# Designing an antibody against a Salmonella FaeA-like protein

The target is a FaeA-like family protein from Salmonella enterica.

Target sequence: MTSEQADIRRPEAGNIVAFMRTRVAAEGPVVFRSREIADATGLTIYQVHFWLMSLRTAGVVEKVNAGRGRPGVWVLK

Starting antibody Fv, with heavy and light chains each numbered sequentially: VH: QVQLVQSGAEVKKPGASVKVSCKAFGYTFTDYFMHWVRQAPGQGLEWVGWIMPDDGFARYAQKFQGRVTMTRDTSISTAYMELSRLRSDDTAVYYCARPSDESPDPIGSWGQGTMVTVSS VL: DIQMTQSPSSVSASVGDRVTIACQASQYIYNDLNWYQQRPGKAPQLLIYAASRLHSGVPSRFSGSGSGTDFTLTINSLQPEDFATYYCQQGYTGIFTFGGGTKLEIK

In silico complex, binder last:
Amino acid sequence: MTSEQADIRRPEAGNIVAFMRTRVAAEGPVVFRSREIADATGLTIYQVHFWLMSLRTAGVVEKVNAGRGRPGVWVLK
Amino acid sequence: QVQLVQSGAEVKKPGASVKVSCKAFGYTFTDYFMHWVRQAPGQGLEWVGWIMPDDGFARYAQKFQGRVTMTRDTSISTAYMELSRLRSDDTAVYYCARPSDESPDPIGSWGQGTMVTVSS
Amino acid sequence: DIQMTQSPSSVSASVGDRVTIACQASQYIYNDLNWYQQRPGKAPQLLIYAASRLHSGVPSRFSGSGSGTDFTLTINSLQPEDFATYYCQQGYTGIFTFGGGTKLEIK
């Protein structure tokens, strides 16, 4: 996000965070791929990616590099 | 500040392929989807598809499925759209475009367009 | 794919007139409907997002309304620079579609 922050109070962002928190509570610290989040939340991969970027800007999640040229994975902070 | 610069006009014969490039400036290329939208002369806007540069995953409109391929080179912040088996009704201006920061759906920044002419 | 039906396809109006343009989605899309203005020879520009939110720098004579499947763009007190083509667009499913466009011409 290189300009203005999206409003992370939107239900889409909350649904993503809720899913991630439930998984961490059940399984401990885990990483997430965007497609996994999309499948669990019923959001499209397009929506998930957008809201993950907004949540990263807000400090709620972090994108962790999986290696050069590979897509990142997400972790709850 | 966001700027999308496309490759120059192309003239192709039916049955050929065309590959249009779109170089991104002023933002982190791998953070945003890139859309491709075309417009035939005197006609409306038609969505072709999008690619996510981070992982290279793409989605296409049903009518282009099987004929279009979207790729990117993240080292030079450039997206590509290749359309094969060209027909005269593929004659159009092809735009690349980036989503707005305000909401997931709206497209906020557009390239200058690339005219692709398909004629014998 | 969700189809977007836009009406009318063209309209003639005079400076100072009020114009209303309609857009109908083939499926329920909540308020995920955007409007674009395209002047001849130029790329489209975002006008309204989320059905009713004005994009930065857009004059207040433009307004959007509607939700679900039926949406409206209204232009109050037309100005010379408003003679352009207008498109609605949705991306609710991650597959994007535009309306057929409405050409607004000077009378």

All structures and binding effects here come from computation, not from experiment.

## Step 1

Q: Heavy Asp31 forms a salt bridge with target Arg56, rests against Met53 and hydrogen-bonds through its backbone to His49. Heavy Asp101 hydrogen-bonds to target Ser3. What does heavy p.Asp31Phe + p.Asp101Leu do?

A: Predicted affinity falls, so the starting antibody remains the working design. No reliable binding geometry emerges, and neither mutation can be blamed individually.

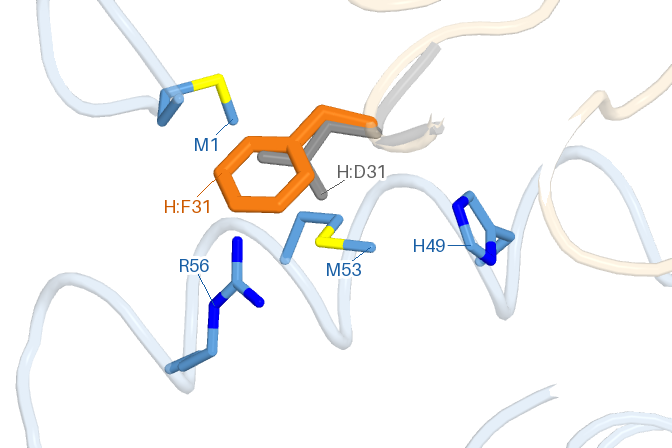
Heavy p.Asp31Phe overlaid on the earlier pose, with the old side chain gray, the new one orange, and target Met1, His49, Met53 and Arg56 blue. Only one of the repeated predictions is pictured each time, with dashes for its possible hydrogen bonds; the text follows the consensus of the predictions, so the two can differ.

## Step 2

Q: Heavy p.Asp31Gln replaces the acid paired with target Arg56 with a longer, neutral amide. How does binding respond?

A: Predicted binding is reduced. The new contacts are uncertain, but glutamine cannot form a salt bridge, which may explain the loss.

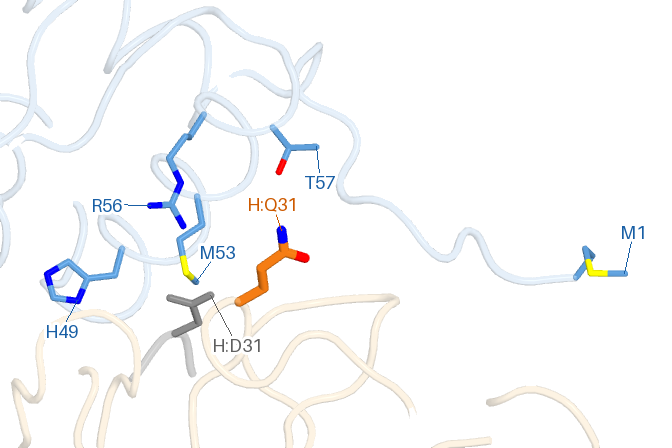
Heavy p.Asp31Gln with target His49, Met53, Arg56 and Thr57.

## Step 3

Q: Heavy Asp31 pairs with target Arg56, and heavy Phe33 lies against target Tyr46 and His49. What about heavy p.Asp31Glu + p.Phe33Leu?

A: The pair is predicted to be deleterious, with no dependable model of the complex. The charge survives, so the longer acid, the missing ring or both could be responsible.

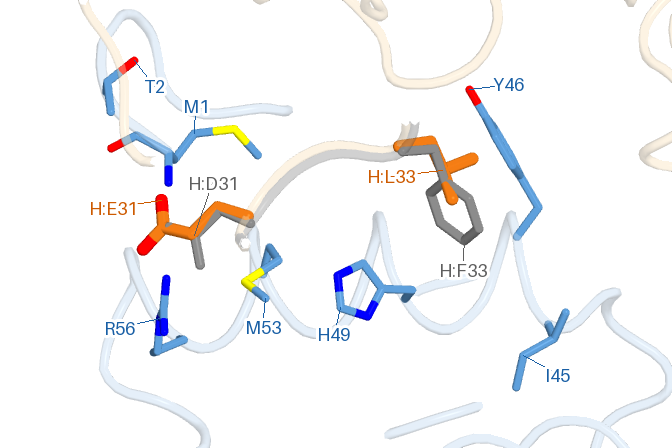
Heavy p.Asp31Glu + p.Phe33Leu overlaid on the earlier pose, with target Tyr46, His49, Met53 and Arg56.

## Step 4

Q: Heavy Asp31 touches nonpolar target Met53 as well as charged Arg56. How does heavy p.Asp31Leu fare?

A: Predicted affinity falls, and the antibody's placement is unclear. Any hydrophobic gain probably fails to repay the lost charge pairing.

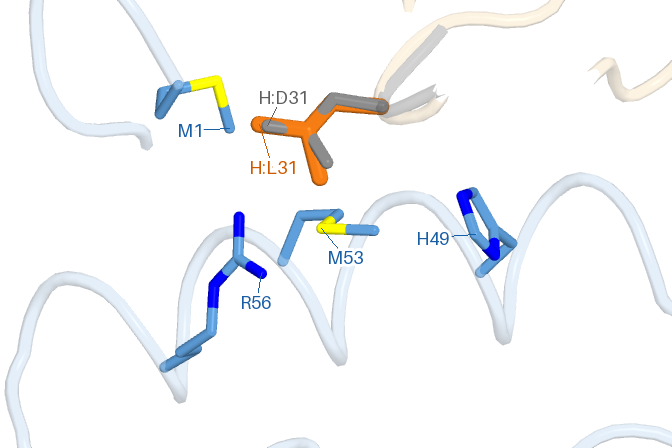
Heavy p.Asp31Leu overlaid on the earlier pose, with target His49, Met53 and Arg56.

## Step 5

Q: Heavy Pro104 sits against target Phe50 and Trp51, its backbone hydrogen-bonded to Tyr46. Light Thr93 grazes target Thr44. What follows from heavy p.Pro104Lys + light p.Thr93Asp?

A: Predicted binding is reduced, with the new contacts unresolved. A flexible, charged lysine may suit the aromatic patch less than proline does, though the light mutation could contribute.

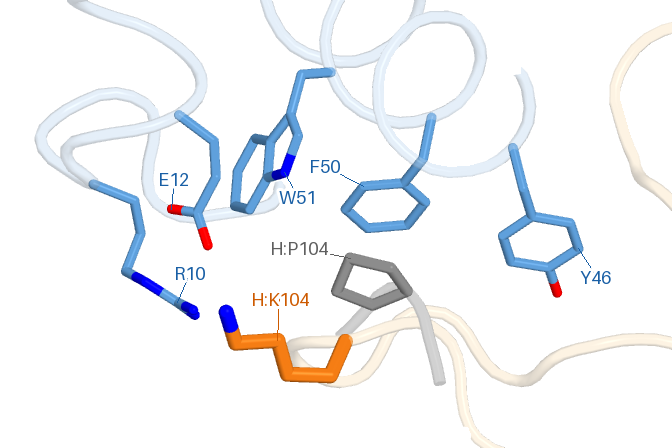
Heavy p.Pro104Lys overlaid on the earlier pose, with target Tyr46, Phe50 and Trp51.

## Step 6

Q: Light Thr93, in CDR-L3, only just reaches target Thr44. What happens with the larger side chain of light p.Thr93Tyr?

A: The mutation is predicted to be deleterious. No trustworthy geometry results, and the faint original contact does not explain the loss.

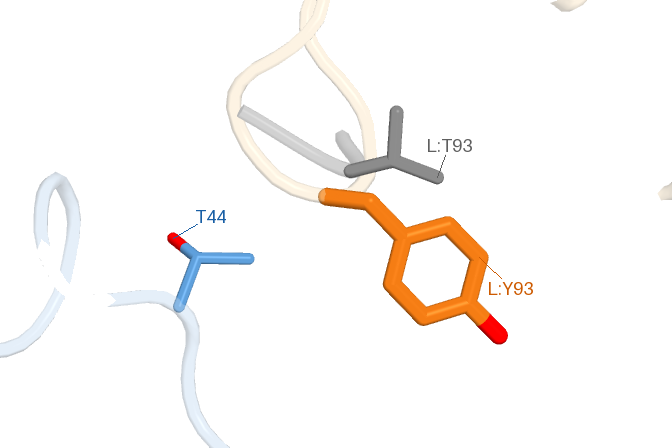
Light p.Thr93Tyr overlaid on the earlier pose, with target Thr44.

## Step 7

Q: Heavy His35 presses against target Tyr46 and hydrogen-bonds to it, while light Gly94 skims target Thr44. What does heavy p.His35Met + light p.Gly94Leu bring?

A: Predicted affinity falls, leaving the binding mode in doubt. Methionine may forfeit the hydrogen bond, or leucine may strain a loop that needs glycine.

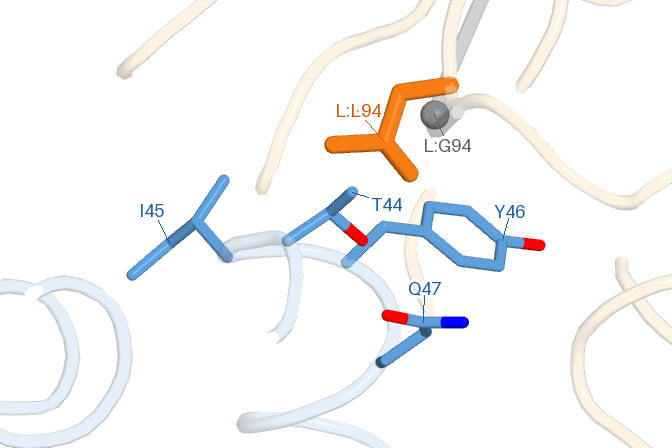
Light p.Gly94Leu overlaid on the earlier pose, with target Thr44, Ile45, Tyr46 and Gln47.

## Step 8

Q: Heavy Thr30 brushes target Lys63, and heavy Asp31 engages target His49, Met53 and Arg56. How does heavy p.Thr30Asn + p.Asp31Ser compare?

A: Predicted binding is reduced, without a clear bound structure. Losing the salt bridge would again fit, although serine's effect is not isolated.

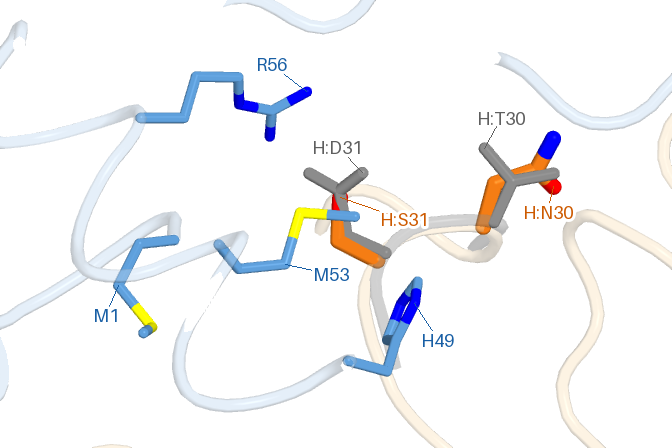
Heavy p.Thr30Asn + p.Asp31Ser overlaid on the earlier pose, with target His49, Met53 and Arg56.

## Step 9

Q: Heavy Trp50, in CDR-H2, contacts target Ile45 and Tyr46. Heavy Asp101, in CDR-H3, hydrogen-bonds to target Ser3. What comes of heavy p.Trp50Tyr + p.Asp101Asn?

A: Predicted affinity rises, and both mutations enter the working design. Heavy Tyr50 keeps the contact with target Tyr46 but not Ile45, and heavy Asn101 only grazes target Thr2, Glu4, Ala6 and Phe50. Heavy Phe57 also loses its contact with target Arg35.

These contacts do not explain the gain. Removing a negative charge near target Glu4 might help, but neither mutation can be credited alone.

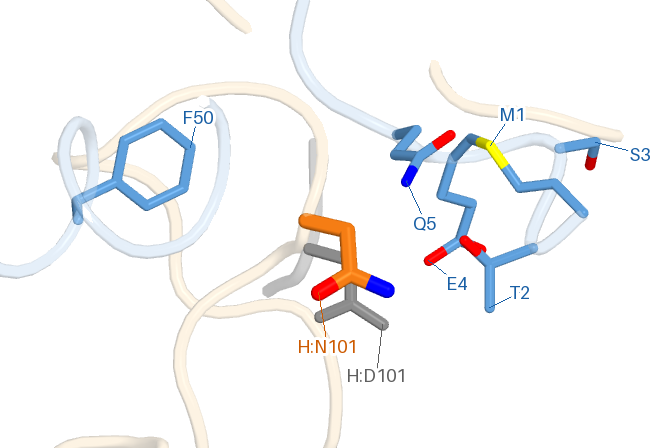
Heavy p.Asp101Asn with target Thr2, Ser3, Glu4 and Phe50.

## Step 10

Q: Heavy Asn101 lightly touches the target's N-terminal stretch and Phe50, while heavy Pro104 meets target Tyr46, Phe50 and Trp51. What about heavy p.Asn101Phe + p.Pro104Thr?

A: Predicted affinity falls sharply, and the complex cannot be modelled reliably. Losing proline may loosen CDR-H3, or the rigid phenylalanine ring may fit poorly.

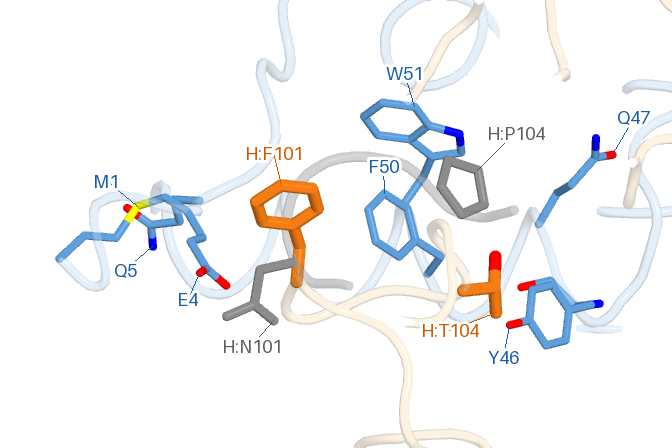
Heavy p.Asn101Phe + p.Pro104Thr overlaid on the earlier pose, with target Glu4, Tyr46, Phe50 and Trp51.

## Step 11

Q: Take the same two heavy residues, both beside target Phe50. How do the smaller replacements in heavy p.Asn101Thr + p.Pro104Gly behave?

A: They are predicted to be strongly deleterious, with no settled geometry. Every replacement of heavy Pro104 has accompanied a loss, suggesting that its ring matters, though each came with another mutation.

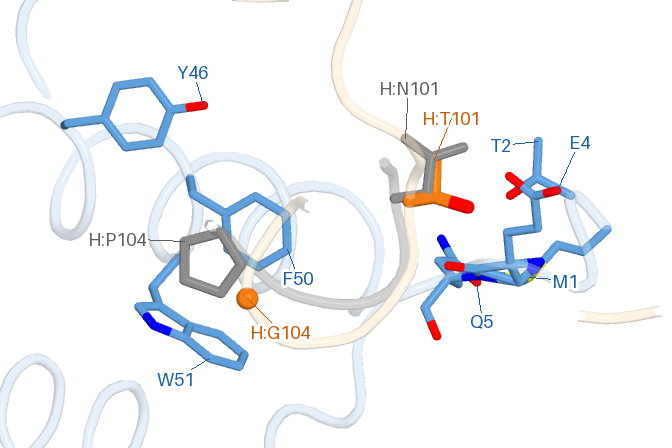
Heavy p.Asn101Thr + p.Pro104Gly overlaid on the earlier pose, with target Glu4, Tyr46, Phe50 and Trp51.

## Step 12

Q: Heavy Met52 leans on target His49, and heavy Ser103 makes marginal contact with target Phe50. What is the effect of heavy p.Met52His + p.Ser103Leu?

A: Predicted binding is greatly reduced, and the new contacts cannot be assigned. Histidine may pack less well than pliable methionine, or leucine may crowd the interface.

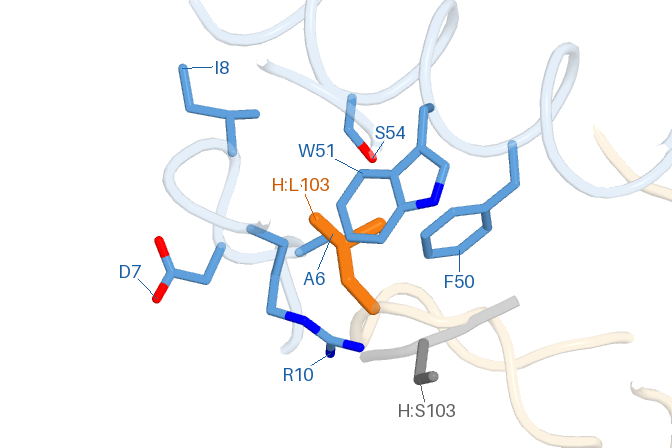
Heavy p.Ser103Leu overlaid on the earlier pose, with target Asp7, Phe50, Trp51 and Ser54.

## Step 13

Q: Heavy His35 offers target Tyr46 both a ring and a hydrogen bond. What happens with heavy p.His35Tyr?

A: Predicted affinity falls. The arrangement is uncertain, but tyrosine is longer and probably cannot put its polar group where histidine does.

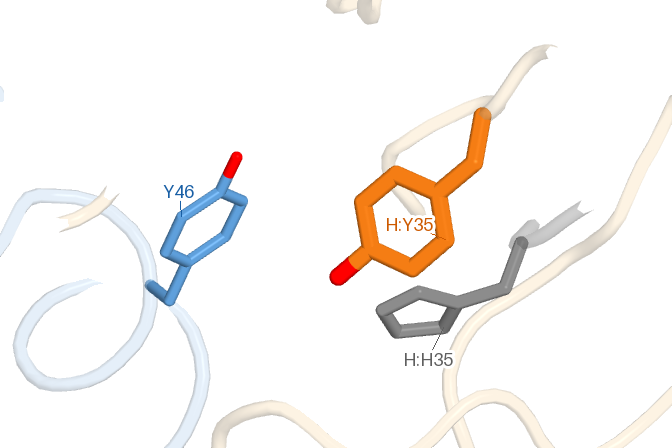
Heavy p.His35Tyr with target Tyr46.

## Step 14

Q: Heavy Phe33 contacts target Tyr46 and His49. What does heavy p.Phe33Leu do on its own?

A: It is predicted to be strongly deleterious. Although no convincing structure emerges, this single mutation suggests that branched leucine cannot replace a flat aromatic surface against these target rings.

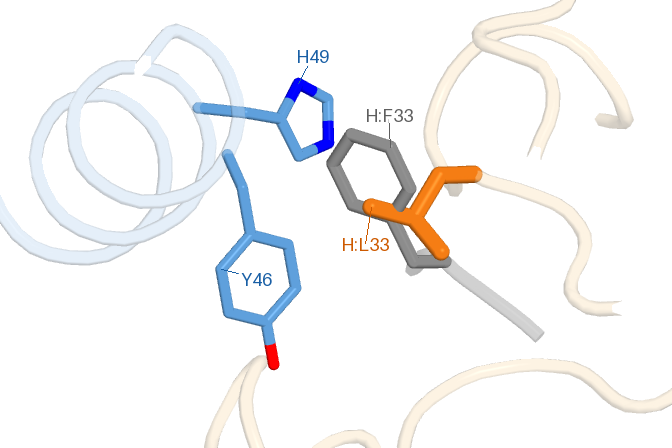
Heavy p.Phe33Leu with target Tyr46 and His49.

## Step 15

Q: Heavy Asn101 has glancing contacts with target Thr2, Glu4, Ala6 and Phe50. How does heavy p.Asn101Met fare?

A: Predicted binding is greatly improved, and the mutation joins the working design. Heavy Met101 settles against target Phe50 and Met53. Heavy Tyr32 also gains contact with target Met53, while heavy Pro104 loses its backbone hydrogen bond to target Tyr46.

A flexible, nonpolar side chain probably covers this hydrophobic patch better than short, polar asparagine, outweighing the lost bond.

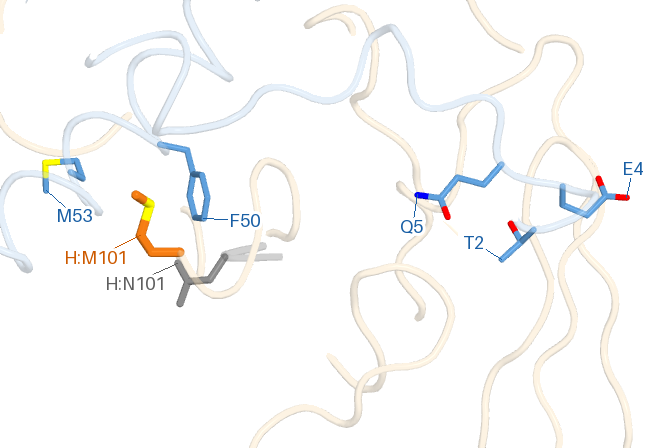
Heavy p.Asn101Met with target Thr2, Glu4, Gln5, Phe50 and Met53.

## Step 16

Q: Heavy Met52 rests on target His49. What results when heavy p.Met52Asp puts an acid there?

A: Predicted affinity falls steeply, with no reliable placement. Aspartate likely gives up packing and adds charge near heavy Asp54 and Asp55. A preference for nonpolar contact would also fit step 12.

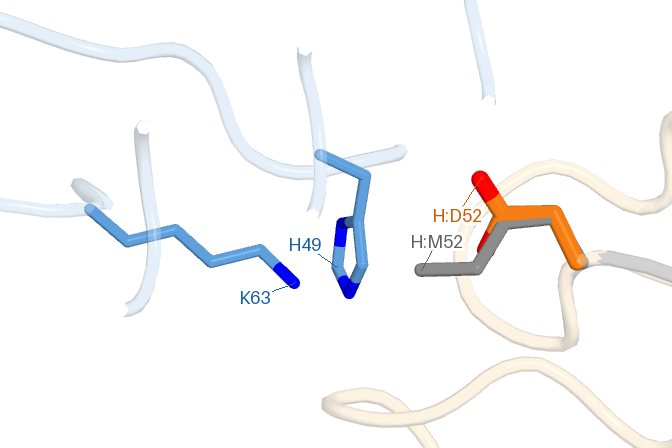
Heavy p.Met52Asp overlaid on the earlier pose, with target His49 and Lys63.

## Step 17

Q: Heavy His35 hydrogen-bonds to target Tyr46 and lies against it, while heavy Ser103 skims target Phe50. What does heavy p.His35Val + p.Ser103Asn do?

A: Predicted binding is greatly reduced, and the geometry is unresolved. Valine cannot supply histidine's hydrogen bond, a plausible cause in line with steps 7 and 13, but asparagine may contribute.

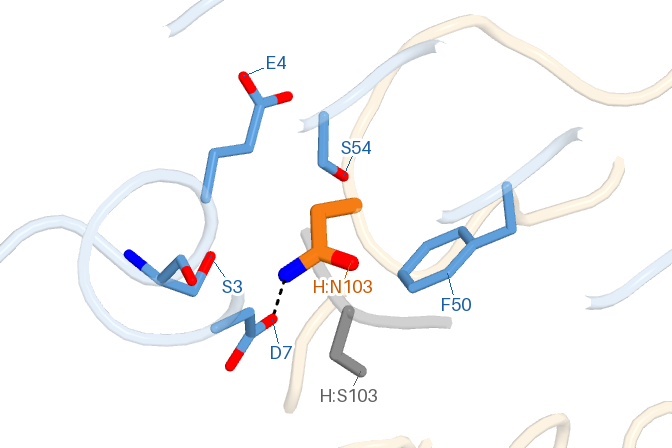
Heavy p.Ser103Asn with target Ser3, Glu4, Asp7, Phe50 and Ser54.

## What this target wants from a binder

The best design overall carries heavy p.Trp50Tyr + p.Asp101Met: VH: QVQLVQSGAEVKKPGASVKVSCKAFGYTFTDYFMHWVRQAPGQGLEWVGYIMPDDGFARYAQKFQGRVTMTRDTSISTAYMELSRLRSDDTAVYYCARPSMESPDPIGSWGQGTMVTVSS VL: DIQMTQSPSSVSASVGDRVTIACQASQYIYNDLNWYQQRPGKAPQLLIYAASRLHSGVPSRFSGSGSGTDFTLTINSLQPEDFATYYCQQGYTGIFTFGGGTKLEIK

Its predicted binding is greatly improved over the start, and its interface is modelled with moderate confidence.

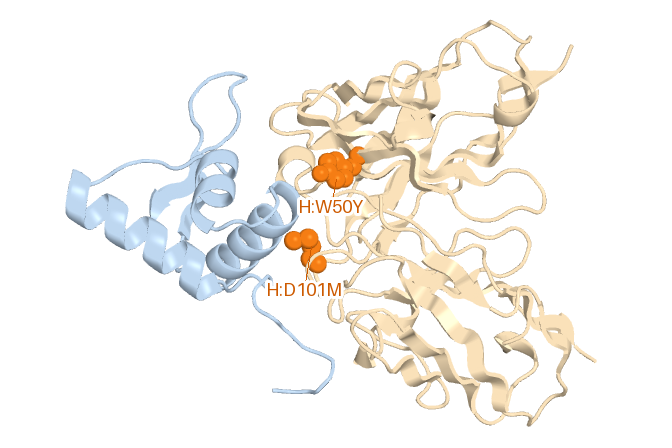
The whole final complex, with the target pale blue, the binder pale orange and side chains that differ from the start as orange spheres.

The predictions favor an interface carried mainly by the heavy chain. Target Tyr46 is surrounded by rings: heavy Phe33, heavy Tyr50, light Phe96 and the hydrogen-bonding heavy His35. Nearby, they favor flexible, nonpolar methionine at heavy 101, against target Phe50 and Met53, and at heavy 52, against target His49. Proline at heavy 104 also appears preferred, though only paired mutations support this.

Acids suit the target's basic residues. In the final model, heavy Asp31 forms salt bridges with target Arg56 and Lys63, and heavy Asp54, which was never varied, also pairs with target Lys63.

The predictions argue against removing the charge at heavy 31, the aromatic ring at heavy 33 or the histidine at heavy 35. They also disfavor aspartate at heavy 52 and tyrosine at light 93. The clearest predicted gain comes from keeping the established side chains while giving a loosely engaged position, heavy 101, the reach and chemistry to meet a hydrophobic patch.